Shaping a helical minibinder against a bacterial ATPase

The site on this bacterial ATPase domain poses a problem of fit and hydration. Its strands and the end of its chain present mostly nonpolar side chains, interspersed with backbone groups and a few charges. A binder must cover the greasy surface without crowding it, and compensate any polar group that it shields from water.

Target sequence: MKQTTWSDEGYTLHHYRDKDQDEVDIVVEDEHGALVGIEVKASATVHANDFKGMRKLLDTCGDDLKLGIVMYDGTKVVPFGDRLFAAPMSCLWV

Starting binder sequence: SNQKAVQAIALLFLLGMARIFTAAEDPNVTVEDLEKMFDENVATVKREKKKLGKSKEIEQAFENGKKTSEQLLGYAKEAVKKKEAARQ

Computed backbone of the complex, before any changes:
Amino acid sequence: MKQTTWSDEGYTLHHYRDKDQDEVDIVVEDEHGALVGIEVKASATVHANDFKGMRKLLDTCGDDLKLGIVMYDGTKVVPFGDRLFAAPMSCLWV
Amino acid sequence: SNQKAVQAIALLFLLGMARIFTAAEDPNVTVEDLEKMFDENVATVKREKKKLGKSKEIEQAFENGKKTSEQLLGYAKEAVKKKEAARQ
Repeated sequence: MKQTTWSDEGYTLHHYRDKDQDEVDIVVEDEHGALVGIEVKASATVHANDFKGMRKLLDTCGDDLKLGIVMYDGTKVVPFGDRLFAAPMSCLWV
Repeated sequence: SNQKAVQAIALLFLLGMARIFTAAEDPNVTVEDLEKMFDENVATVKREKKKLGKSKEIEQAFENGKKTSEQLLGYAKEAVKKKEAARQ
């Protein structure tokens, strides 16, 4: 995992990948161990299968994963389960 | 480049929303509590945004993050409303 610490906010960035090549691009961890997973898909459409890596992260981390977000090329937040959402990619790029 | 600043703004919003979704699990938390937490997070991100500089990209990142966070807040508020209704 790559790790970056931003001292003002007290959080750490990780990358998650398992042996099956399922991955989550960015995992943000705060000072209490709470996690946010962020995956990027360059597409206007999102399907449940696009959360495969995020679901593996959820299985591994349990309640510590507070939000799992797949960023896509759309305009609206769309729910894909508890704590799992697709969200507009424009949050990360302009 | 402003790309690091844009990503910092997005991460600040998402961390704030993680705290809001955590709070929404508490049976004593109300919709009003979540709204207060959201407003505080927006104010915090705005202060951090000013430290990152002045650019169209940074302003757009703030507006995009806020808009996305408003939609996420809506889902957290619905979860709390369901708990409140079930207790009546």

The 88-residue binder meets the target with its first and third helices. All structures here are computed, and the effect of each sequence change is inferred from those predictions rather than measured. Each design is made from, and compared with, the reference: the best design so far, initially the starting binder.

1. Next to the reference, the design with arginine in place of Asn64 and leucine in place of Gln71 is predicted to bind worse. Both original amides, on helix 3, hydrogen-bond to the target's backbone, Asn64 at Ser90 and Gln71 at Val77. The replacements keep nearby packing but lose both bonds, which probably explains the decline.

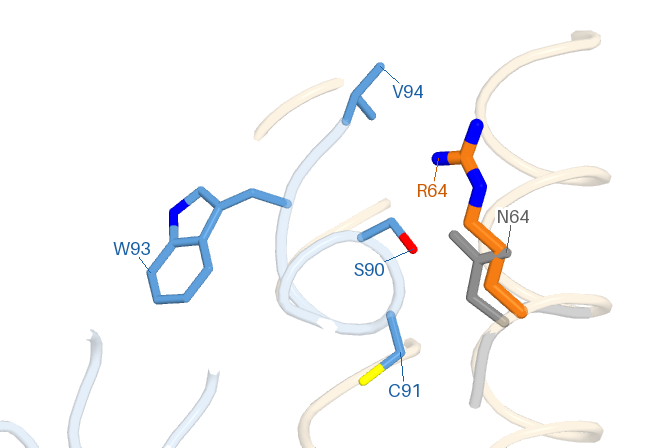
Arginine in place of Asn64 near target Ser90 and Cys91, with the old side chain gray, the new one orange and target residues blue. The close-ups each come from a single predicted structure, whose polar contacts are dashed; the text counts only contacts that most of the models share.

2. Valine in place of Gln60, with lysine in place of Thr68, seems to diminish predicted affinity sharply. In the reference, these helix 3 residues rest on target Val94 and Cys91, respectively. The new design cannot be placed reliably, so any explanation is tentative, but a long, charged lysine may suit these nonpolar surroundings poorly.

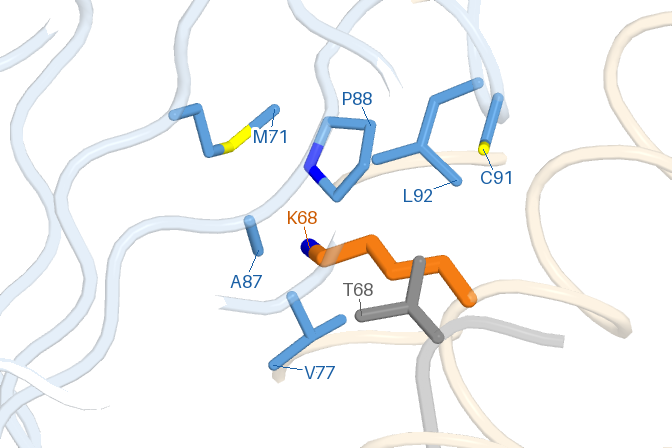
Lysine in place of Thr68, with target Val77, Pro88 and Cys91.

3. The model's verdict on glutamate in place of Gln71 and phenylalanine in place of Tyr75 is essentially unaltered binding. Glu71 retains the backbone hydrogen bond to target Val77, and Phe75 covers target Val77, Pro79 and Phe85 as tyrosine does. The ring appears to matter more than its hydroxyl here. Neither substitution is kept.

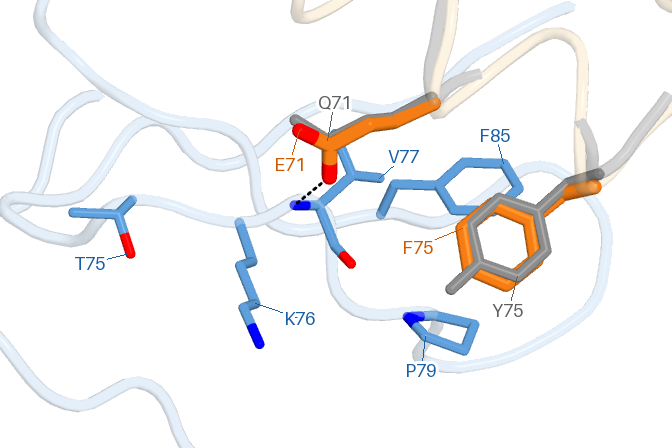
Glutamate in place of Gln71 and phenylalanine in place of Tyr75, by target Val77, Pro79 and Phe85.

4. With tyrosine in place of Ala18 and leucine in place of Gln71, predicted affinity falls steeply. Ala18, on helix 1, only grazes target Val36, Lys66 and Leu67. No dependable complex emerges. The ring may be too large for that gap, and leucine cannot supply the side-chain hydrogen bond of Gln71.

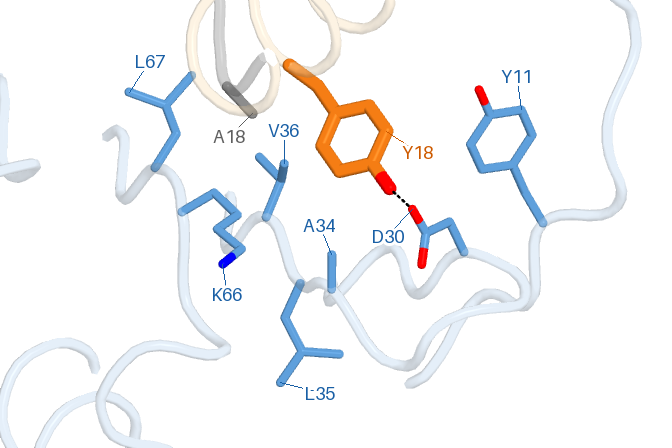
Tyrosine in place of Ala18, near target Val36, Lys66 and Leu67.

5. Given threonine in place of Val6 and valine in place of Glu25, the binder is expected to bind more weakly than the reference. Val6, early in helix 1, packs against target Leu92 and Val94, whereas the more polar threonine just brushes Leu92. Position 25 gives up only a marginal contact with target Arg83, so the lost packing is the likelier cause.

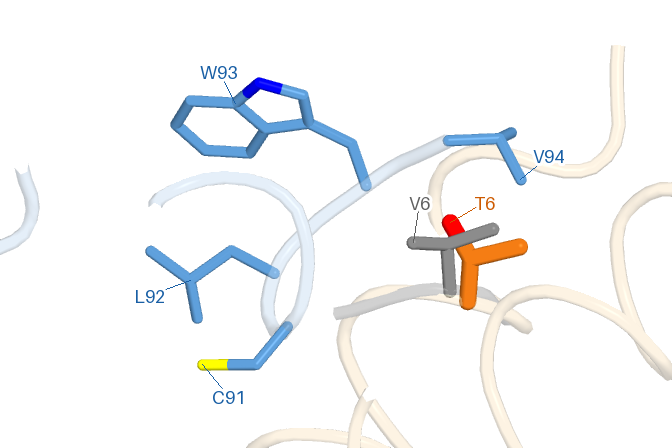
Threonine in place of Val6, beside target Leu92 and Val94.

6. With aspartate in place of Ala18 and isoleucine in place of Thr68, modelled binding is far worse. Asp18 reaches target Val36 but brings its negative charge close to target Asp30, a plausible source of repulsion. Ile68 adds target Pro88 to its Cys91 contact, while binder Gln60 leaves target Val94.

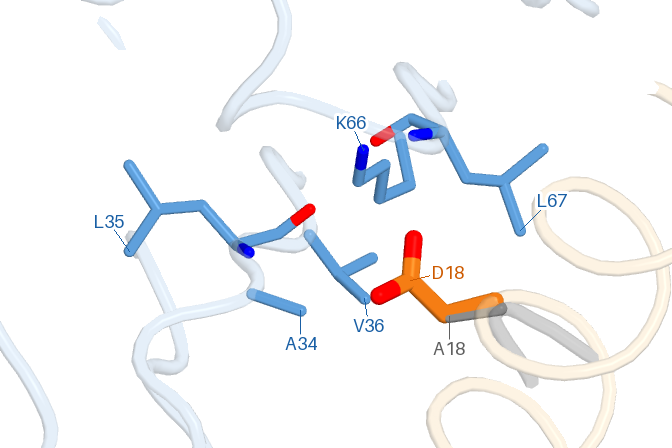
Aspartate in place of Ala18, near target Val36, Lys66 and Leu67.

7. Compared with the reference, the design with methionine in place of Gly65 and glutamine in place of Thr68 is predicted to bind worse. Met65 packs on target Cys91, and Gln68 hydrogen-bonds to the backbone of target Pro88. However, binder Asn64 loses its bond to target Ser90, and binder Ala10 leaves target Cys91. The added bulk may displace existing contacts.

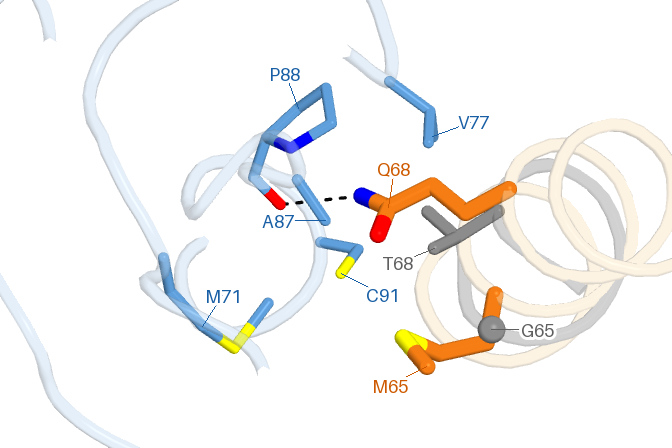
Methionine in place of Gly65 and glutamine in place of Thr68, near target Pro88 and Cys91.

8. Alanine in place of Glu48, with glutamine in place of Glu57, seems to enhance predicted affinity. Position 48, on helix 2, has no steady target contact either way, and position 57 stays on target Val94. Elsewhere, binder Leu12 gains target Tyr11, and binder Arg19 forms a salt bridge with target Asp30. Removing two negative charges may help, though the local contacts do not explain the gain. This design becomes the reference.

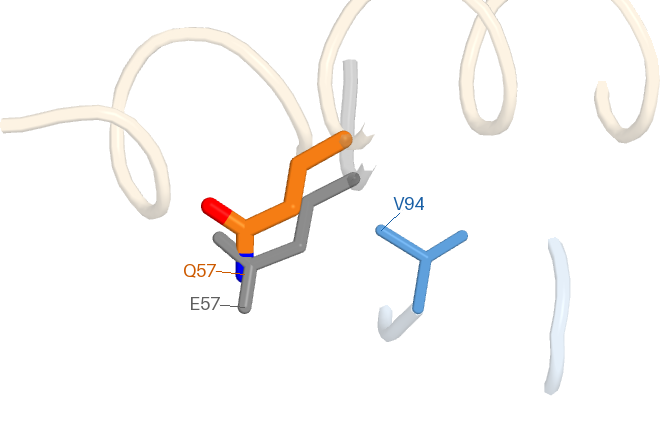
Glutamine in place of Glu57, beside target Val94.

9. The prediction for leucine in place of Lys51 and valine in place of Leu72 is severely impaired binding. Lys51 has no steady target contact, but Leu72, on helix 3, lies against target Val77 and Phe85. The new complex is too uncertain to inspect; the shorter valine may fail to reach this hydrophobic patch.

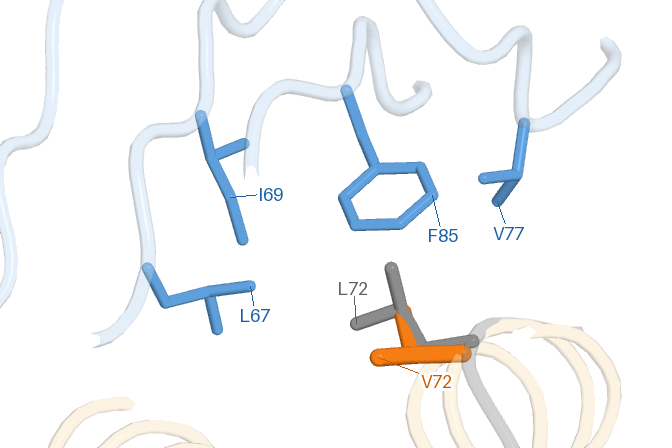
Valine in place of Leu72, with target Val77 and Phe85.

10. With isoleucine in place of Leu15 and tryptophan in place of Leu72, computed affinity drops greatly. Leu15, on helix 1, normally packs on target Tyr11, Val28 and Asp30. Again there is no trustworthy pose. Branching nearer the backbone could spoil that fit, or tryptophan could overfill the space at position 72.

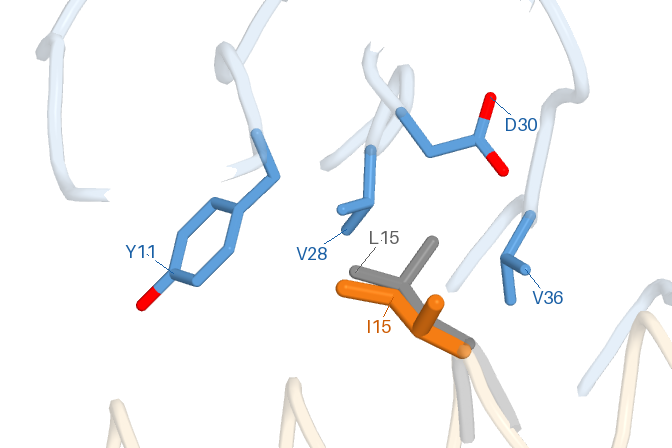
Isoleucine in place of Leu15, laid onto the earlier design's pose, with target Tyr11, Val28 and Asp30.

11. Carrying glutamate in place of Thr22 and valine in place of Leu72, the binder is predicted to bind far more weakly, with no reliable placement. Thr22 scarcely meets target Lys66. Every design that alters Leu72 has fared this way, suggesting that leucine's size and shape matter, although each includes a second substitution.

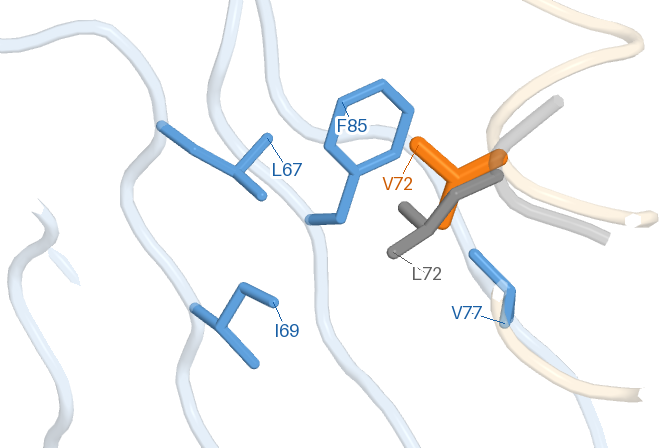
Valine in place of Leu72, among target Leu67, Ile69, Val77 and Phe85.

12. With threonine in place of both Leu14 and Asn64, modelled binding is much worse. Thr14, on helix 1, still touches target Ile38 but offers less nonpolar surface. Thr64 loses the backbone bond to target Ser90, and binder Ala10 and Leu11 lose target Cys91 and Tyr11, respectively. Both helices appear less well seated.

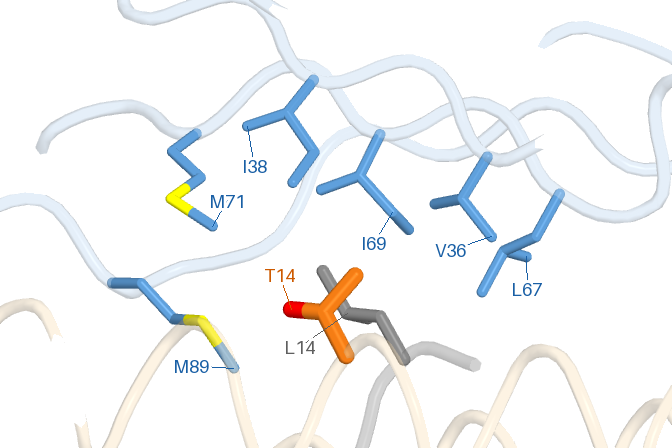
Threonine in place of Leu14, near target Ile38, Ile69 and Met89.

13. Beside the reference, the design with methionine in place of Val6 and valine in place of Thr68 is expected to bind worse. Met6 keeps the contact with target Val94, and Val68 adds target Pro88 to Cys91. These contacts do not explain the decline, and a more hydrophobic pair evidently need not score as a better fit.

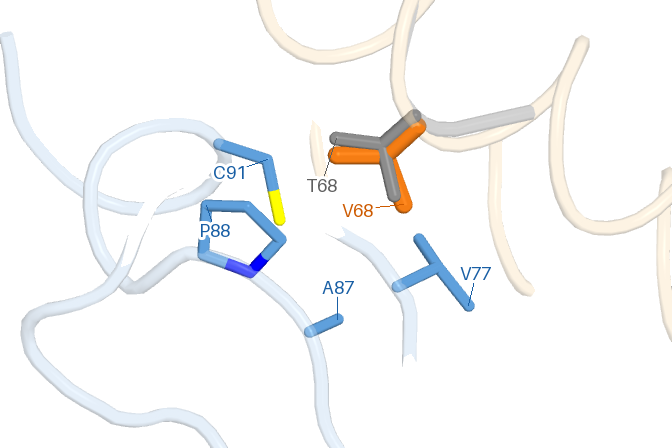
Valine in place of Thr68, by target Pro88 and Cys91.

14. Lysine in place of Val6, with isoleucine in place of Leu11, seems to enhance predicted affinity greatly. Where valine packs on target Val94, Lys6 hydrogen-bonds to the backbone of target Cys91 and Val94 and lies along Leu92. Ile11 extends its packing from target Tyr11 to Leu13, Val28 and Trp93. Binder Gln3 and Gln7 also bond to the backbone of target Trp93, although the Arg19 salt bridge disappears. Together, the substitutions appear to secure the end of the target's chain. This design becomes the reference.

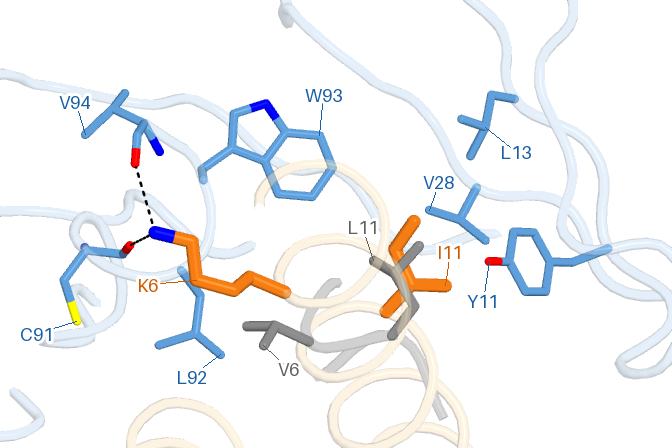
Lysine in place of Val6 and isoleucine in place of Leu11, with target Tyr11, Leu13, Val28 and Cys91 through Val94.

15. The model's result for tyrosine in place of Lys4 and leucine in place of Lys6 is impaired binding. Position 4 stays without a steady target contact. Leu6 packs on target Trp93 but cannot donate lysine's hydrogen bonds, and binder Gln3 and Gln7 lose theirs to Trp93. The amino group probably helps organize this network.

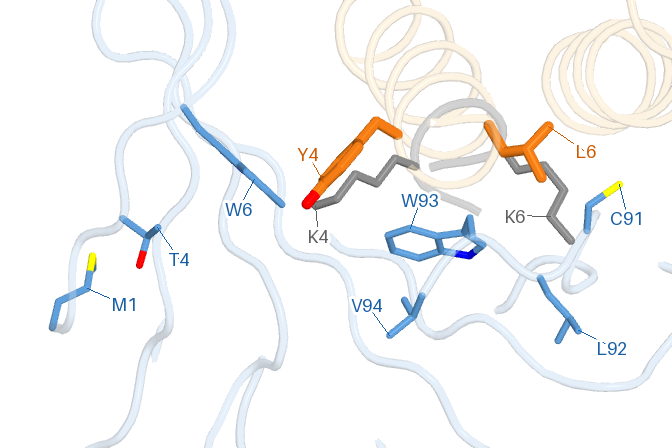
Tyrosine in place of Lys4 and leucine in place of Lys6, with target Trp6, Leu92 and Trp93.

16. With leucine in place of Phe21 and glutamate in place of Ala48, predicted affinity holds about steady. Leu21, on helix 1, keeps target Leu67 but loses Phe85, while binder Leu14 picks up Leu67, perhaps compensating. Glu48 gives up only a faint contact with target Glu9. The reference is unchanged.

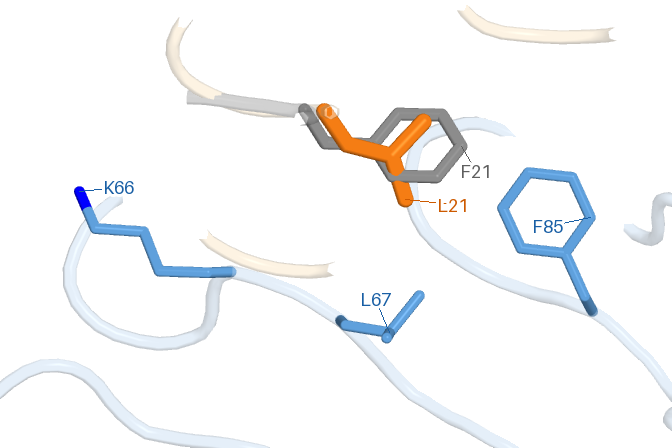
Leucine in place of Phe21, near target Leu67 and Phe85.

17. Bearing methionine in place of Ala10 and histidine in place of Tyr75, the binder is computed to bind more weakly. Met10 reaches beyond target Leu92 to Ile38 and Met71, but binder Gln3 and Gln7 lose their bonds to target Trp93. His75 loses both packing and a backbone bond at target Val77. Crowding on helix 1 or the smaller, more polar ring could be responsible.

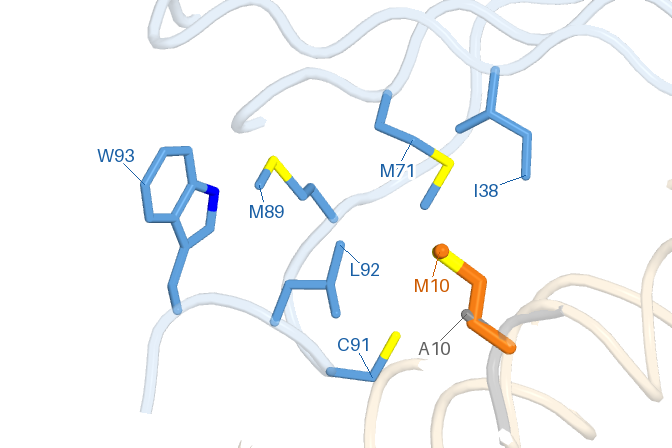
Methionine in place of Ala10, among target Ile38, Met71 and Leu92.

18. With valine in place of Lys6 and glutamate in place of Ala48, modelled binding is worse. Val6 packs on target Leu92 and Val94, but the backbone bonds from binder positions 3, 6 and 7 vanish. Glu48 again makes no steady contact and is tolerated in design 16, so losing lysine is the likelier cause.

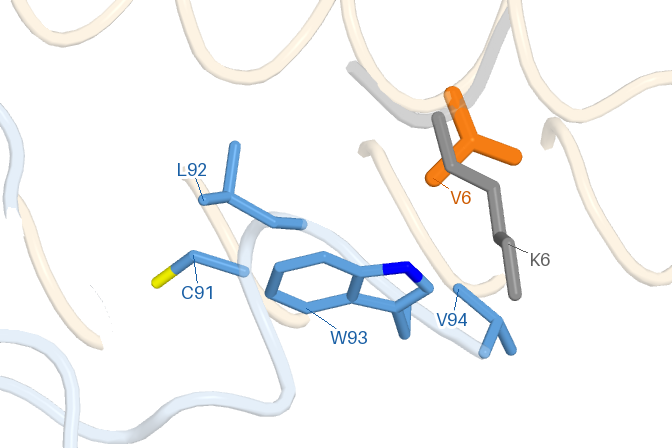
Valine in place of Lys6, beside target Cys91 through Val94.

19. Next to the reference, the design with leucine in place of Ile11 and asparagine in place of Gly65 is predicted to bind far worse. Leu11 retains only target Tyr11, losing Leu13, Val28 and Trp93. Asn65 gains a backbone bond to target Cys91, but binder Gln3 and Gln7 lose theirs to target Trp93. Isoleucine's shape may be important, though added bulk at position 65 could also contribute.

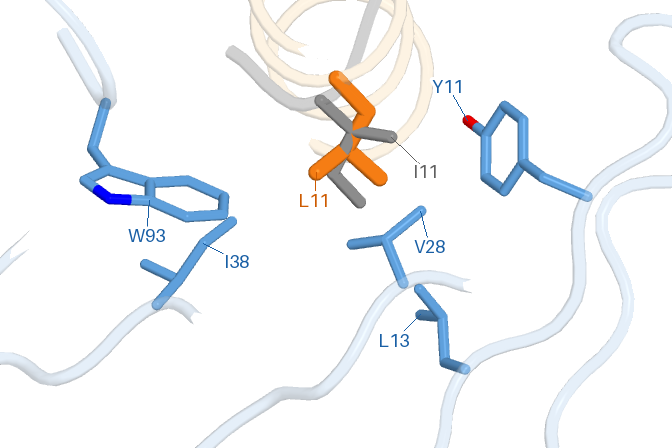
Leucine in place of Ile11, with target Tyr11, Leu13, Val28 and Trp93.

The best design overall is design 14, which carries Lys6, Ile11, Ala48 and Gln57. It has a confidently modelled interface and is predicted to bind far better than the starting binder.

Final binder sequence: SNQKAKQAIAILFLLGMARIFTAAEDPNVTVEDLEKMFDENVATVKRAKKKLGKSKQIEQAFENGKKTSEQLLGYAKEAVKKKEAARQ

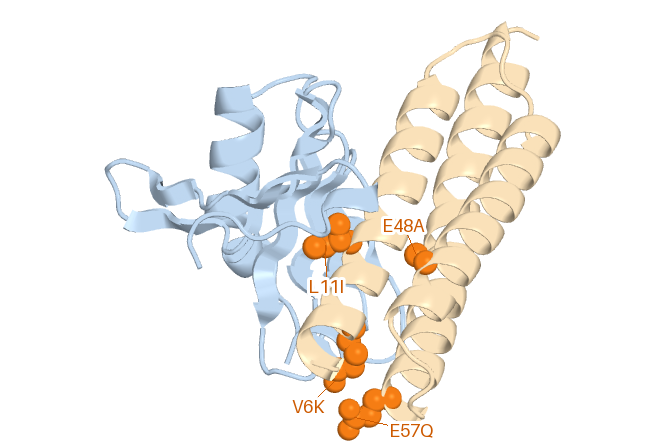
The final complex, with the target pale blue, the binder pale orange and side chains that differ from the start as orange spheres.

The predictions favor a binder that combines close nonpolar packing with hydrogen bonds to the target's backbone. On helix 1, they favor Lys6, supported by Gln3 and Gln7, against target Cys91 through Val94. They also favor Ile11 against target Tyr11, Leu13, Val28 and Trp93, with leucines at binder positions 14 and 15 covering the neighboring strands. Position 21 appears to accept phenylalanine or leucine.

On helix 3, the preferred set is Asn64, Thr68, a hydrogen-bonding side chain at 71, leucine at 72 and a six-membered aromatic ring at 75. The last three meet the target around Val77, Pro79 and Phe85. The predictions argue against enlarging the small binder residues at 10, 18 and 65, putting an acid near target Asp30, resizing Leu72, or trading backbone hydrogen bonds for nonpolar contact. Because the substitutions come in pairs, each single-position preference remains an inference.